The target is a DUF1722 domain-containing protein from Bacillales: MDQKKTEILWREEKYNVMFHSQNYYNKIRQTMKNKAAYEEISALIEQALNLTPTEGSMRNACQHMWGYFKKVATEEEKKQYEQLIQTSSFSELLTFLRQLAEKYGVTYLLESRVLER

The starting nanobody, numbered sequentially along its chain: DVQLVESGGGLVQPGGSLRLSCAASGFTFSDSAMGWFRQAPGKEREFIGAIDEDTSLAFYAISEKGRFTISRDNSKNTLYLQMNSLRPEDTAVYYCAKGERIGGSTPKGADYWGQGTLVTVSS

The predicted pose of the binder on its target:
């Protein structure tokens, strides 16, 4: 029960953690491979989310999420993505990525905390 | 060379169950996103579900109704699809796939495919 709960928490927060810190993403990923308890994972996530995201961490997370769409997106959608990422418009880019996840039925992203709102 | 080999298909009665296996080689299995697709006669290949590299949990197409379960055994480099309560409309060729960010309504997200295994659900 706690193992499944921990896996769900990590899946829901993975891109939110990456948005704030690649270092915490890497650390939590390794900690999850070691079957760490829910409380340990939850504490690491909280620490990551208390950091101020950098332009680099925000860009990296958005680029990873874009990977679900880059081979299926229309030319218009690709141009919009490139405009938003190039201008570092990450709030708008997260909104756009959610819209794409709804359009293309990508449940992994629809369940991701970072794309809530 | 990346190789994906599906097995476990066959003829099954309505209401029955099958477990499909996908044996993988040529890449680091535990670090890869993998998933299942199917193609019914006369239809486009459709997404069933996948497991990403970062969790052991599967995620499924929005249309999936909970009859199918995807799991992965990293010690055996094998992806599984457990299919329960099978219906004639589940008759299809089932494909294992590997790719960066597999998911969604189109198969274009997959980079590598197995040859497929036929599942026929009939009386």
């Amino acid at each position: 029960m706690d193992q499944k709960k921990t896996e769900i928490l990590w899946r829901e927060e993975k891109y939110n953690v990456m948005f704030h810190s690649q270092n915490y993403y890497n650390k939590i990923r390794q900690t999850m491979k070691n079957k760490a308890a829910y409380e340990e994972i939850s504490a690491l996530i909280e620490q990551a989310l208390n950091l101020t995201p950098t332009e680099g961490s925000m860009r990296n997370a958005c680029q990873h999420m874009w990977g679900y769409f880059k081979k299926v997106a229309t030319e218009e959608e690709k141009k919009q993505y490139e405009q938003l990422i190039q201008t570092s418009s990450f709030s708008e880019l997260l909104t756009f990525l959610r819209q794409l996840a709804e359009k293309y039925g990508v449940t992994y992203l629809l369940e991701s905390r970072v794309l809530e709102r | 060379d990346v190789q994906l080999v599906e097995s476990g298909g066959g003829l099954v009665q309505p209401g029955g169950s099958l477990r499909l296996s996908c044996a993988a080689s040529g890449f680091t299995f535990s670090d890869s996103a993998m998933g299942w697709f199917r193609q019914a006669p006369g239809k486009e290949r459709e997404f069933i579900g996948a497991i990403d590299e970062d969790t052991s949990l599967a995620f499924y197409a929005i249309s999936e109704k909970g009859r199918f379960t995807i799991s992965r055994d990293n010690s055996k480099n094998t992806l599984y699809l457990q299919m329960n309560s099978l219906r004639p409309e589940d008759t299809a060729v089932y494909y294992c796939a590997k790719g960066e960010r597999i998911g969604g309504s189109t198969p274009k997200g997959a980079d590598y495919w197995g040859q497929g295994t036929l599942v026929t659900v009939s009386s």

All structures and effects on binding are computational calls, drawn from a model's assessment of the interface rather than from measurement.

Problem: What does D54M, in the binder's CDR2, do to the starting design?

Solution: The modelled interface deteriorates, so D54 stays. The aspartate forms a salt bridge with target K14 and a hydrogen bond to Y25, whereas methionine only rests against target R29 and K33. Binder E53 picks up salt bridges to target K14 and R29, apparently without making up the loss.

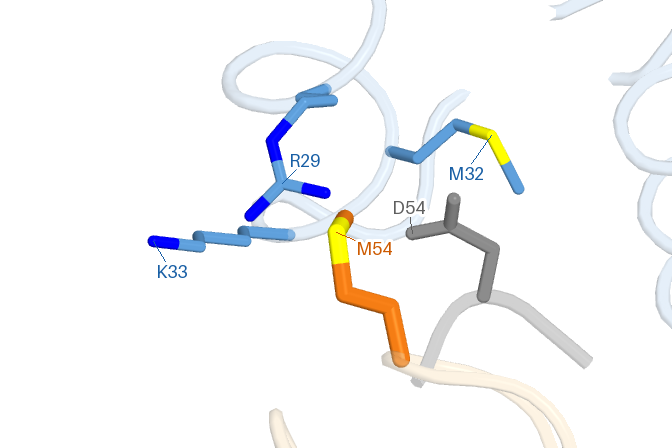
D54M near target R29, M32 and K33, with the old binder laid onto the new pose (old side chain gray, new orange, target blue). In every panel, a dashed line is a polar contact in that particular model; the description keeps to bonds found in a majority of the models.

Problem: How does the starting design respond to I102W in CDR3?

Solution: This mutation is expected to reduce affinity and is dropped. Like isoleucine, tryptophan only grazes target Y68, while binder R101 loses contacts with target H64 and G67. The bulky ring may disturb its neighbour.

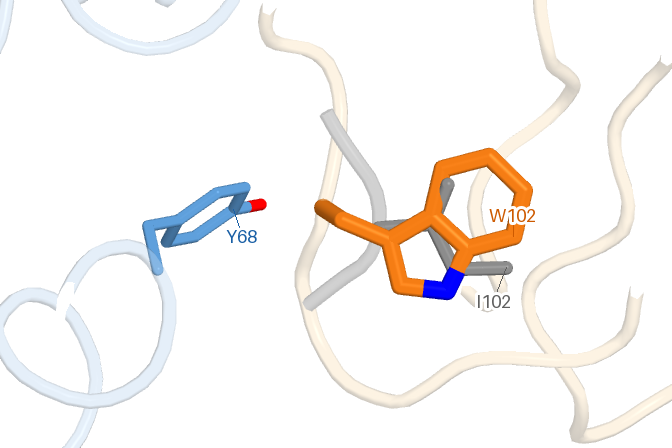
I102W beside target Y68.

Problem: What follows from lengthening a CDR2 acid with D52E?

Solution: The modelled interface deteriorates, leaving the start as the best design so far. D52 pairs with target K14 and hydrogen-bonds to Y108. Glutamate still lies against Y108 but trades both bonds for one to target Y68, suggesting that reach matters as well as charge.

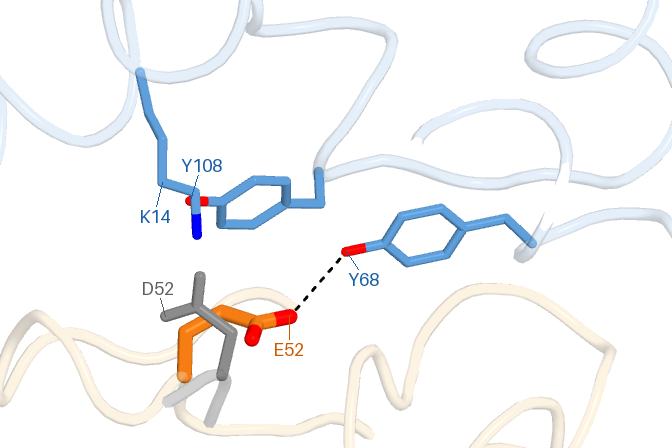
D52E among target K14, Y68 and Y108.

Problem: How do M34V in CDR1, A58G in CDR2 and T106S in CDR3 fare together?

Solution: The modelled interface improves, and this mutant becomes the best design so far. Position 34 has no steady target contact either way, position 58 keeps its backbone hydrogen bond to target R11, and serine touches target V72 more lightly than threonine. Elsewhere, binder E53 gains a salt bridge to target K14, while binder D54 loses its bond to target Y25. These shifts offer no clear explanation, and no single mutation can take the credit.

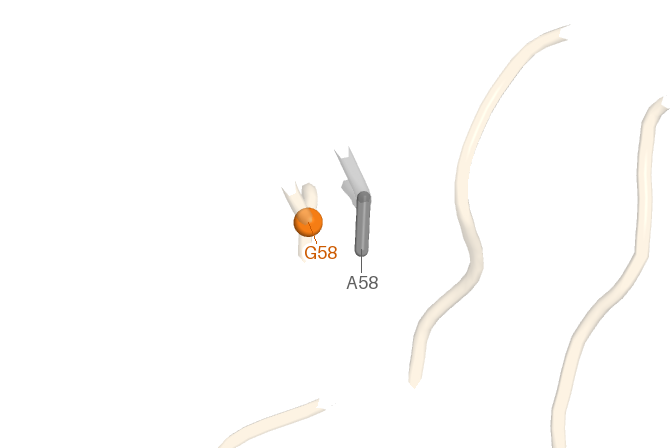
A58G, with no target residue near enough to draw.

Problem: What happens when S105R is added in CDR3?

Solution: It is expected to enhance affinity and is carried forward into the best design so far. The backbones of position 105 and target Y104 stay hydrogen-bonded, and arginine now also packs against Y104 and bonds to the backbone of target K103. Its long stem and hydrogen-donating tip plausibly suit this helix end. Binder D54 also gains contacts with target W10, K14 and Y25.

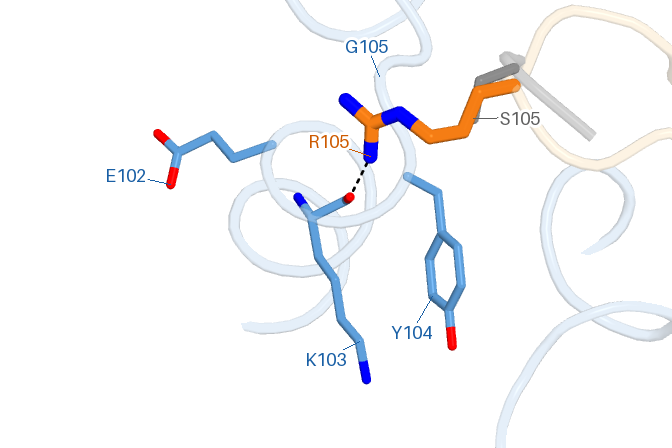
S105R with target E102, K103, Y104 and G105.

Problem: How does this design respond to R101E, G103S and K108G in CDR3?

Solution: The modelled interface deteriorates sharply, and none is kept. R101 hydrogen-bonds to target H64 and lies against G67 and Y68, but glutamate merely brushes H64, and the pose shifts. Binder positions 103 and 108 have only faint contacts to begin with, so losing the arginine is the likeliest cause, though it is not isolated.

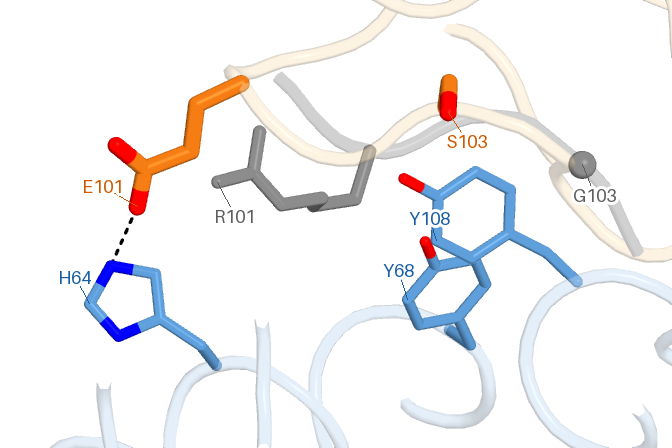
R101E and G103S near target H64, Y68 and Y108, with the old binder laid onto the new pose.

Problem: What comes of giving a CDR3 glycine a side chain with G109M?

Solution: It is expected to reduce affinity greatly, so G109 stays. Glycine skims target K71 and V72, and methionine packs against V72. The contacts do not explain the result; perhaps the loop needs glycine's flexibility.

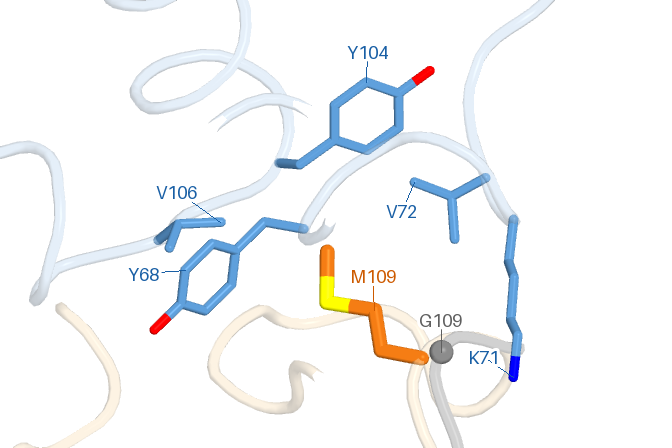
G109M with target Y68, K71, V72, Y104 and V106.

Problem: What is the effect of T55N in CDR2 with R101I and K108E in CDR3?

Solution: The modelled interface deteriorates badly, and the mutant is set aside. Position 55 moves from target R11 to E7, and E108 engages target K71. Isoleucine at 101 keeps contact with target Y68 but cannot replace arginine's hydrogen bonds to H64, a loss that may outweigh the new contacts.

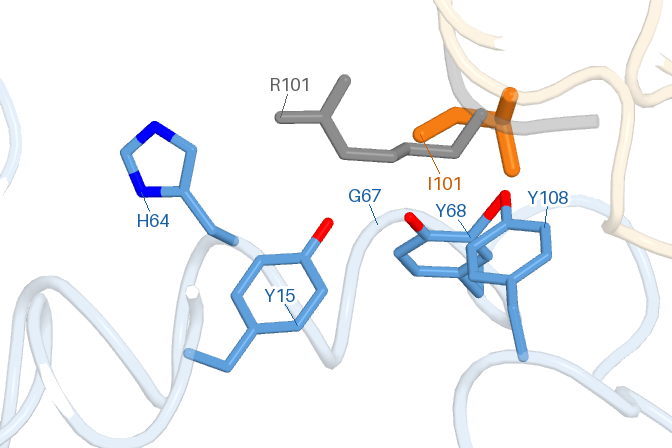
R101I with target Y15, H64, G67, Y68 and Y108.

Problem: How does D54T in CDR2 fare alongside G109N and D111S in CDR3?

Solution: The trio is expected to reduce affinity steeply and is discarded. The mutant cannot be placed reliably on the target. It removes the acids that pair with target K14 and R29 (binder D54) and with target K71 (binder D111), so lost charge pairing is plausible, though replacing the glycine may also contribute.

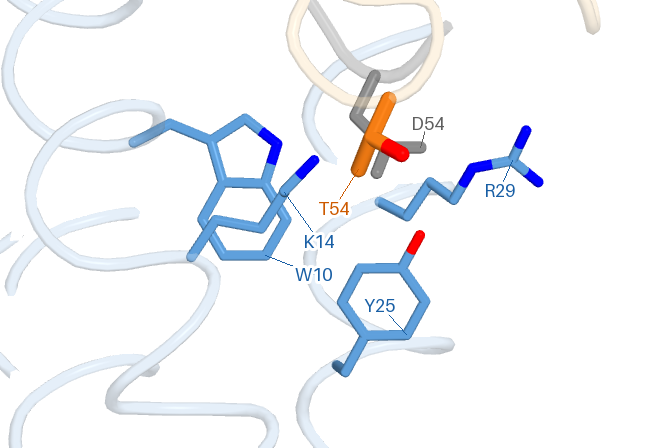
D54T near target W10, K14, Y25 and R29, with the mutant laid onto the earlier design's pose.

Problem: What do T55G in CDR2 and R101Y and G104N in CDR3 do?

Solution: The modelled interface deteriorates markedly, so all are dropped. Tyrosine preserves packing on target G67 and Y68 but not the bonds to H64. N104 gains a bond to the backbone of target Y68, while G55 gives up packing on target R11 and binder D52 loses its salt bridge. Packing alone may be insufficient at 101.

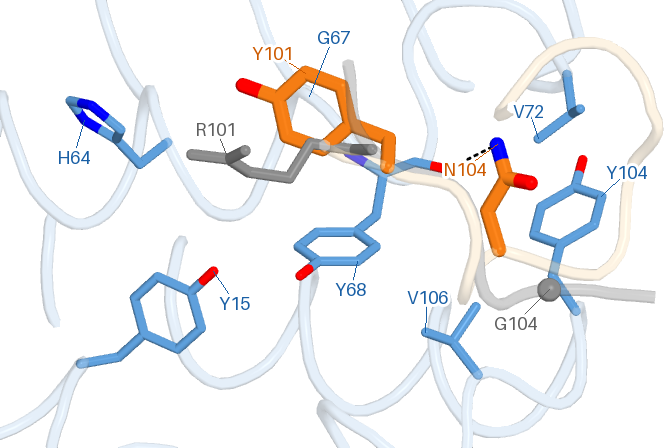
R101Y and G104N with target Y15, H64, G67, Y68, V72, Y104 and V106.

Problem: What happens with D111Y alone, in CDR3?

Solution: It is expected to reduce affinity substantially, and D111 remains. Tyrosine leans on target K71 where aspartate forms a salt bridge, and binder R105 loses its bond to target K103. The K71 side chain seems better served by an opposite charge than by a ring.

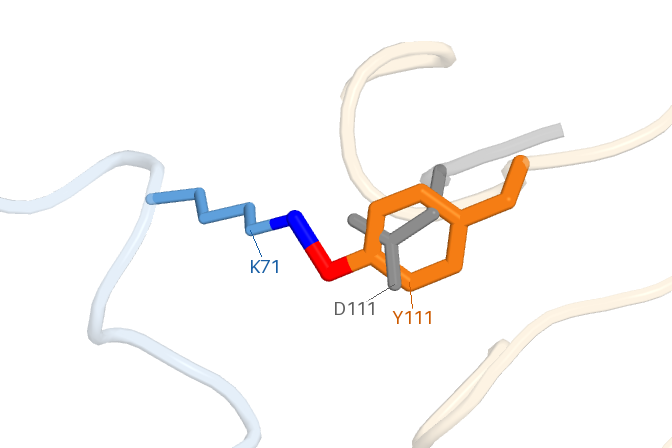
D111Y beside target K71.

Problem: How does the design take D52Q in CDR2?

Solution: The modelled interface deteriorates severely, so D52 is retained. Like glutamate, glutamine bonds to target Y68 and rests on Y108, without the K14 salt bridge or the Y108 hydrogen bond. Binder D54 also loses its pairing with target K14. Both replacements point to a need for a short acid.

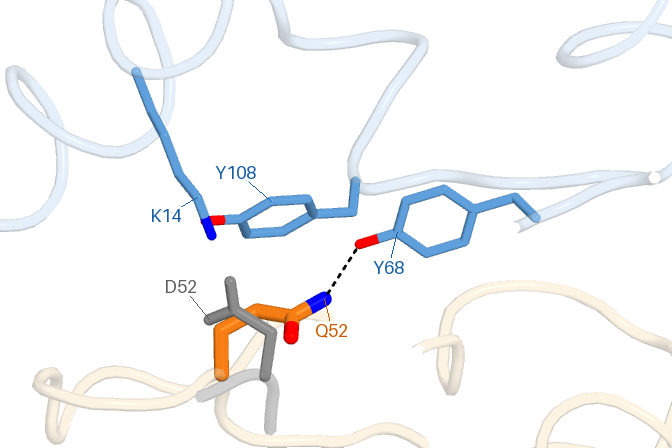
D52Q among target K14, Y68 and Y108.

Problem: What results from the CDR2 reversion G58A with E100S and R101G in CDR3?

Solution: The combination is expected to reduce affinity greatly and is not adopted. No trustworthy binding arrangement emerges. Alanine at 58 is tolerated in the starting design, so suspicion falls on removing E100's salt bridge to target K70 and R101's hold on target H64, G67 and Y68.

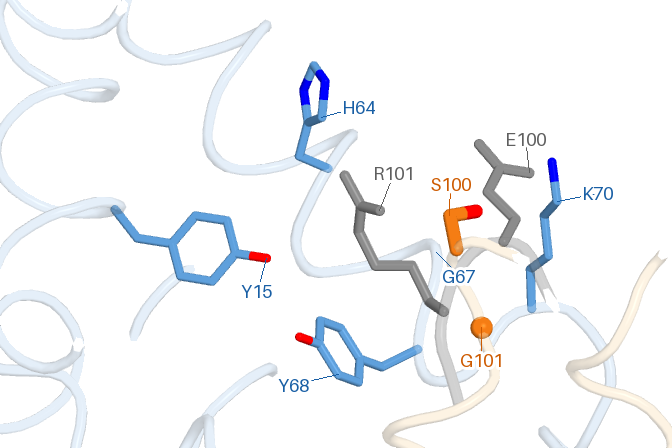
R101G and E100S with target Y15, H64, G67, Y68 and K70.

Problem: How do T55V and F59H in CDR2 combine with K108S in CDR3?

Solution: The modelled interface deteriorates drastically, and the best design so far stands. The mutant's placement is too uncertain to read contacts from. Beforehand, T55 rests on target R11 and F59 on target Y108, while binder K108 hardly engages. The more polar histidine may be a poorer partner for the tyrosine.

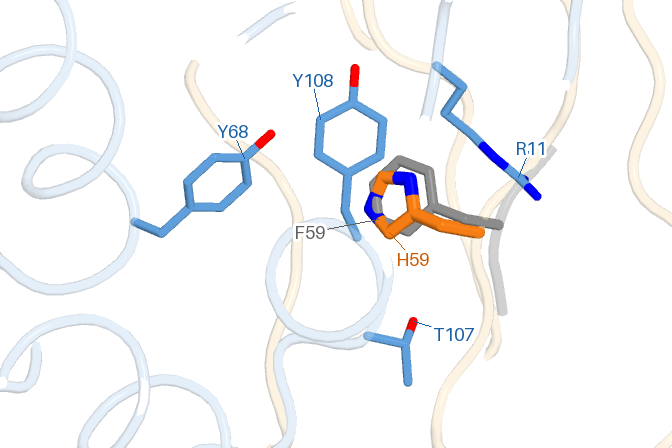
F59H with target R11, Y68, T107 and Y108.

Problem: What about F59Y in CDR2 with I102L and G109F in CDR3?

Solution: These are expected to reduce affinity sharply and are left behind. The model finds no dependable pose. Tyrosine adds a hydroxyl to the ring facing target Y108, and leucine reshapes a side chain that only grazes target Y68. Bulk at 109 is a reasonable suspect given G109M, but the effects cannot be separated.

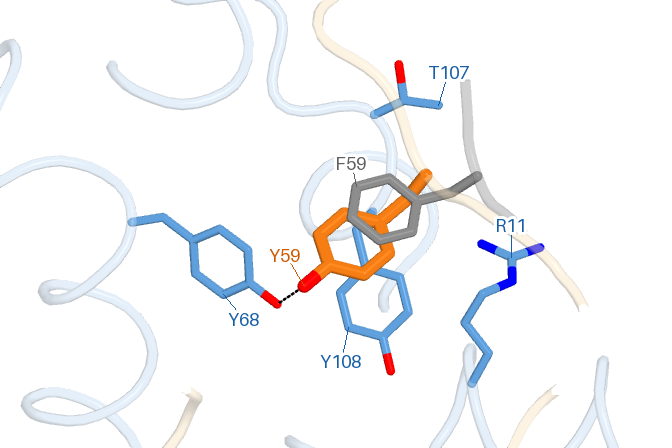
F59Y near target R11, Y68, T107 and Y108.

Problem: What is the outcome of G58D and F59L in CDR2 with I102T in CDR3?

Solution: The modelled interface deteriorates heavily, and none is carried forward. With no credible docking, the cause is uncertain. Aspartate adds charge where G58 makes a backbone bond to target R11, leucine removes the ring against target Y108, and threonine alters a marginal contact with target Y68.

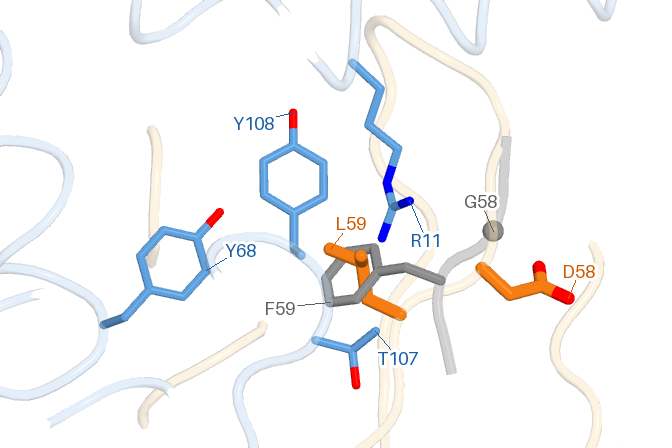
F59L and G58D with target R11, Y68, T107 and Y108.

The best design overall carries M34V, A58G, S105R and T106S. Its modelled interface is greatly improved over the start and is predicted with moderate confidence.

Its sequence is: DVQLVESGGGLVQPGGSLRLSCAASGFTFSDSAVGWFRQAPGKEREFIGAIDEDTSLGFYAISEKGRFTISRDNSKNTLYLQMNSLRPEDTAVYYCAKGERIGGRSPKGADYWGQGTLVTVSS

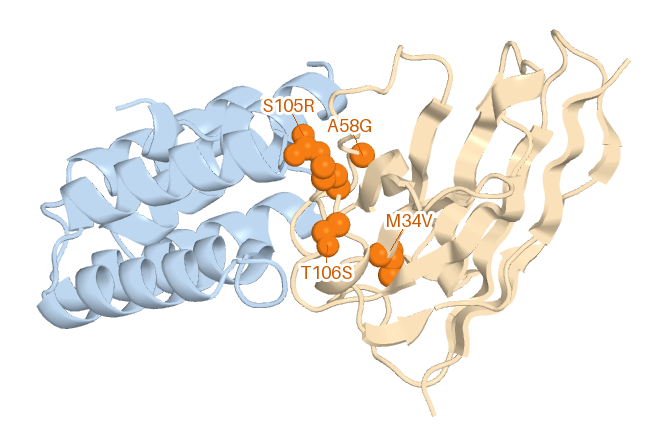
The final complex, with the target pale blue, the binder pale orange and side chains that differ from the start as orange spheres.

The predictions favor a binder that meets this target's positive charges with acids: D52 at target K14, D54 at K14 and R29, E100 at K70 and D111 at K71. They also favor arginine at binder 105, reaching target K103 and Y104, and probably at 101, bonding to target H64. Binder F59 and L57 supply hydrophobic packing against target Y108 and I8 respectively, although L57 is never varied, and positions 59, 100 and 101 change only alongside others. The models argue against longer side chains at 52, hydrophobic replacements for the acids at 54 and 111, tryptophan at 102, and replacing the glycine at 109.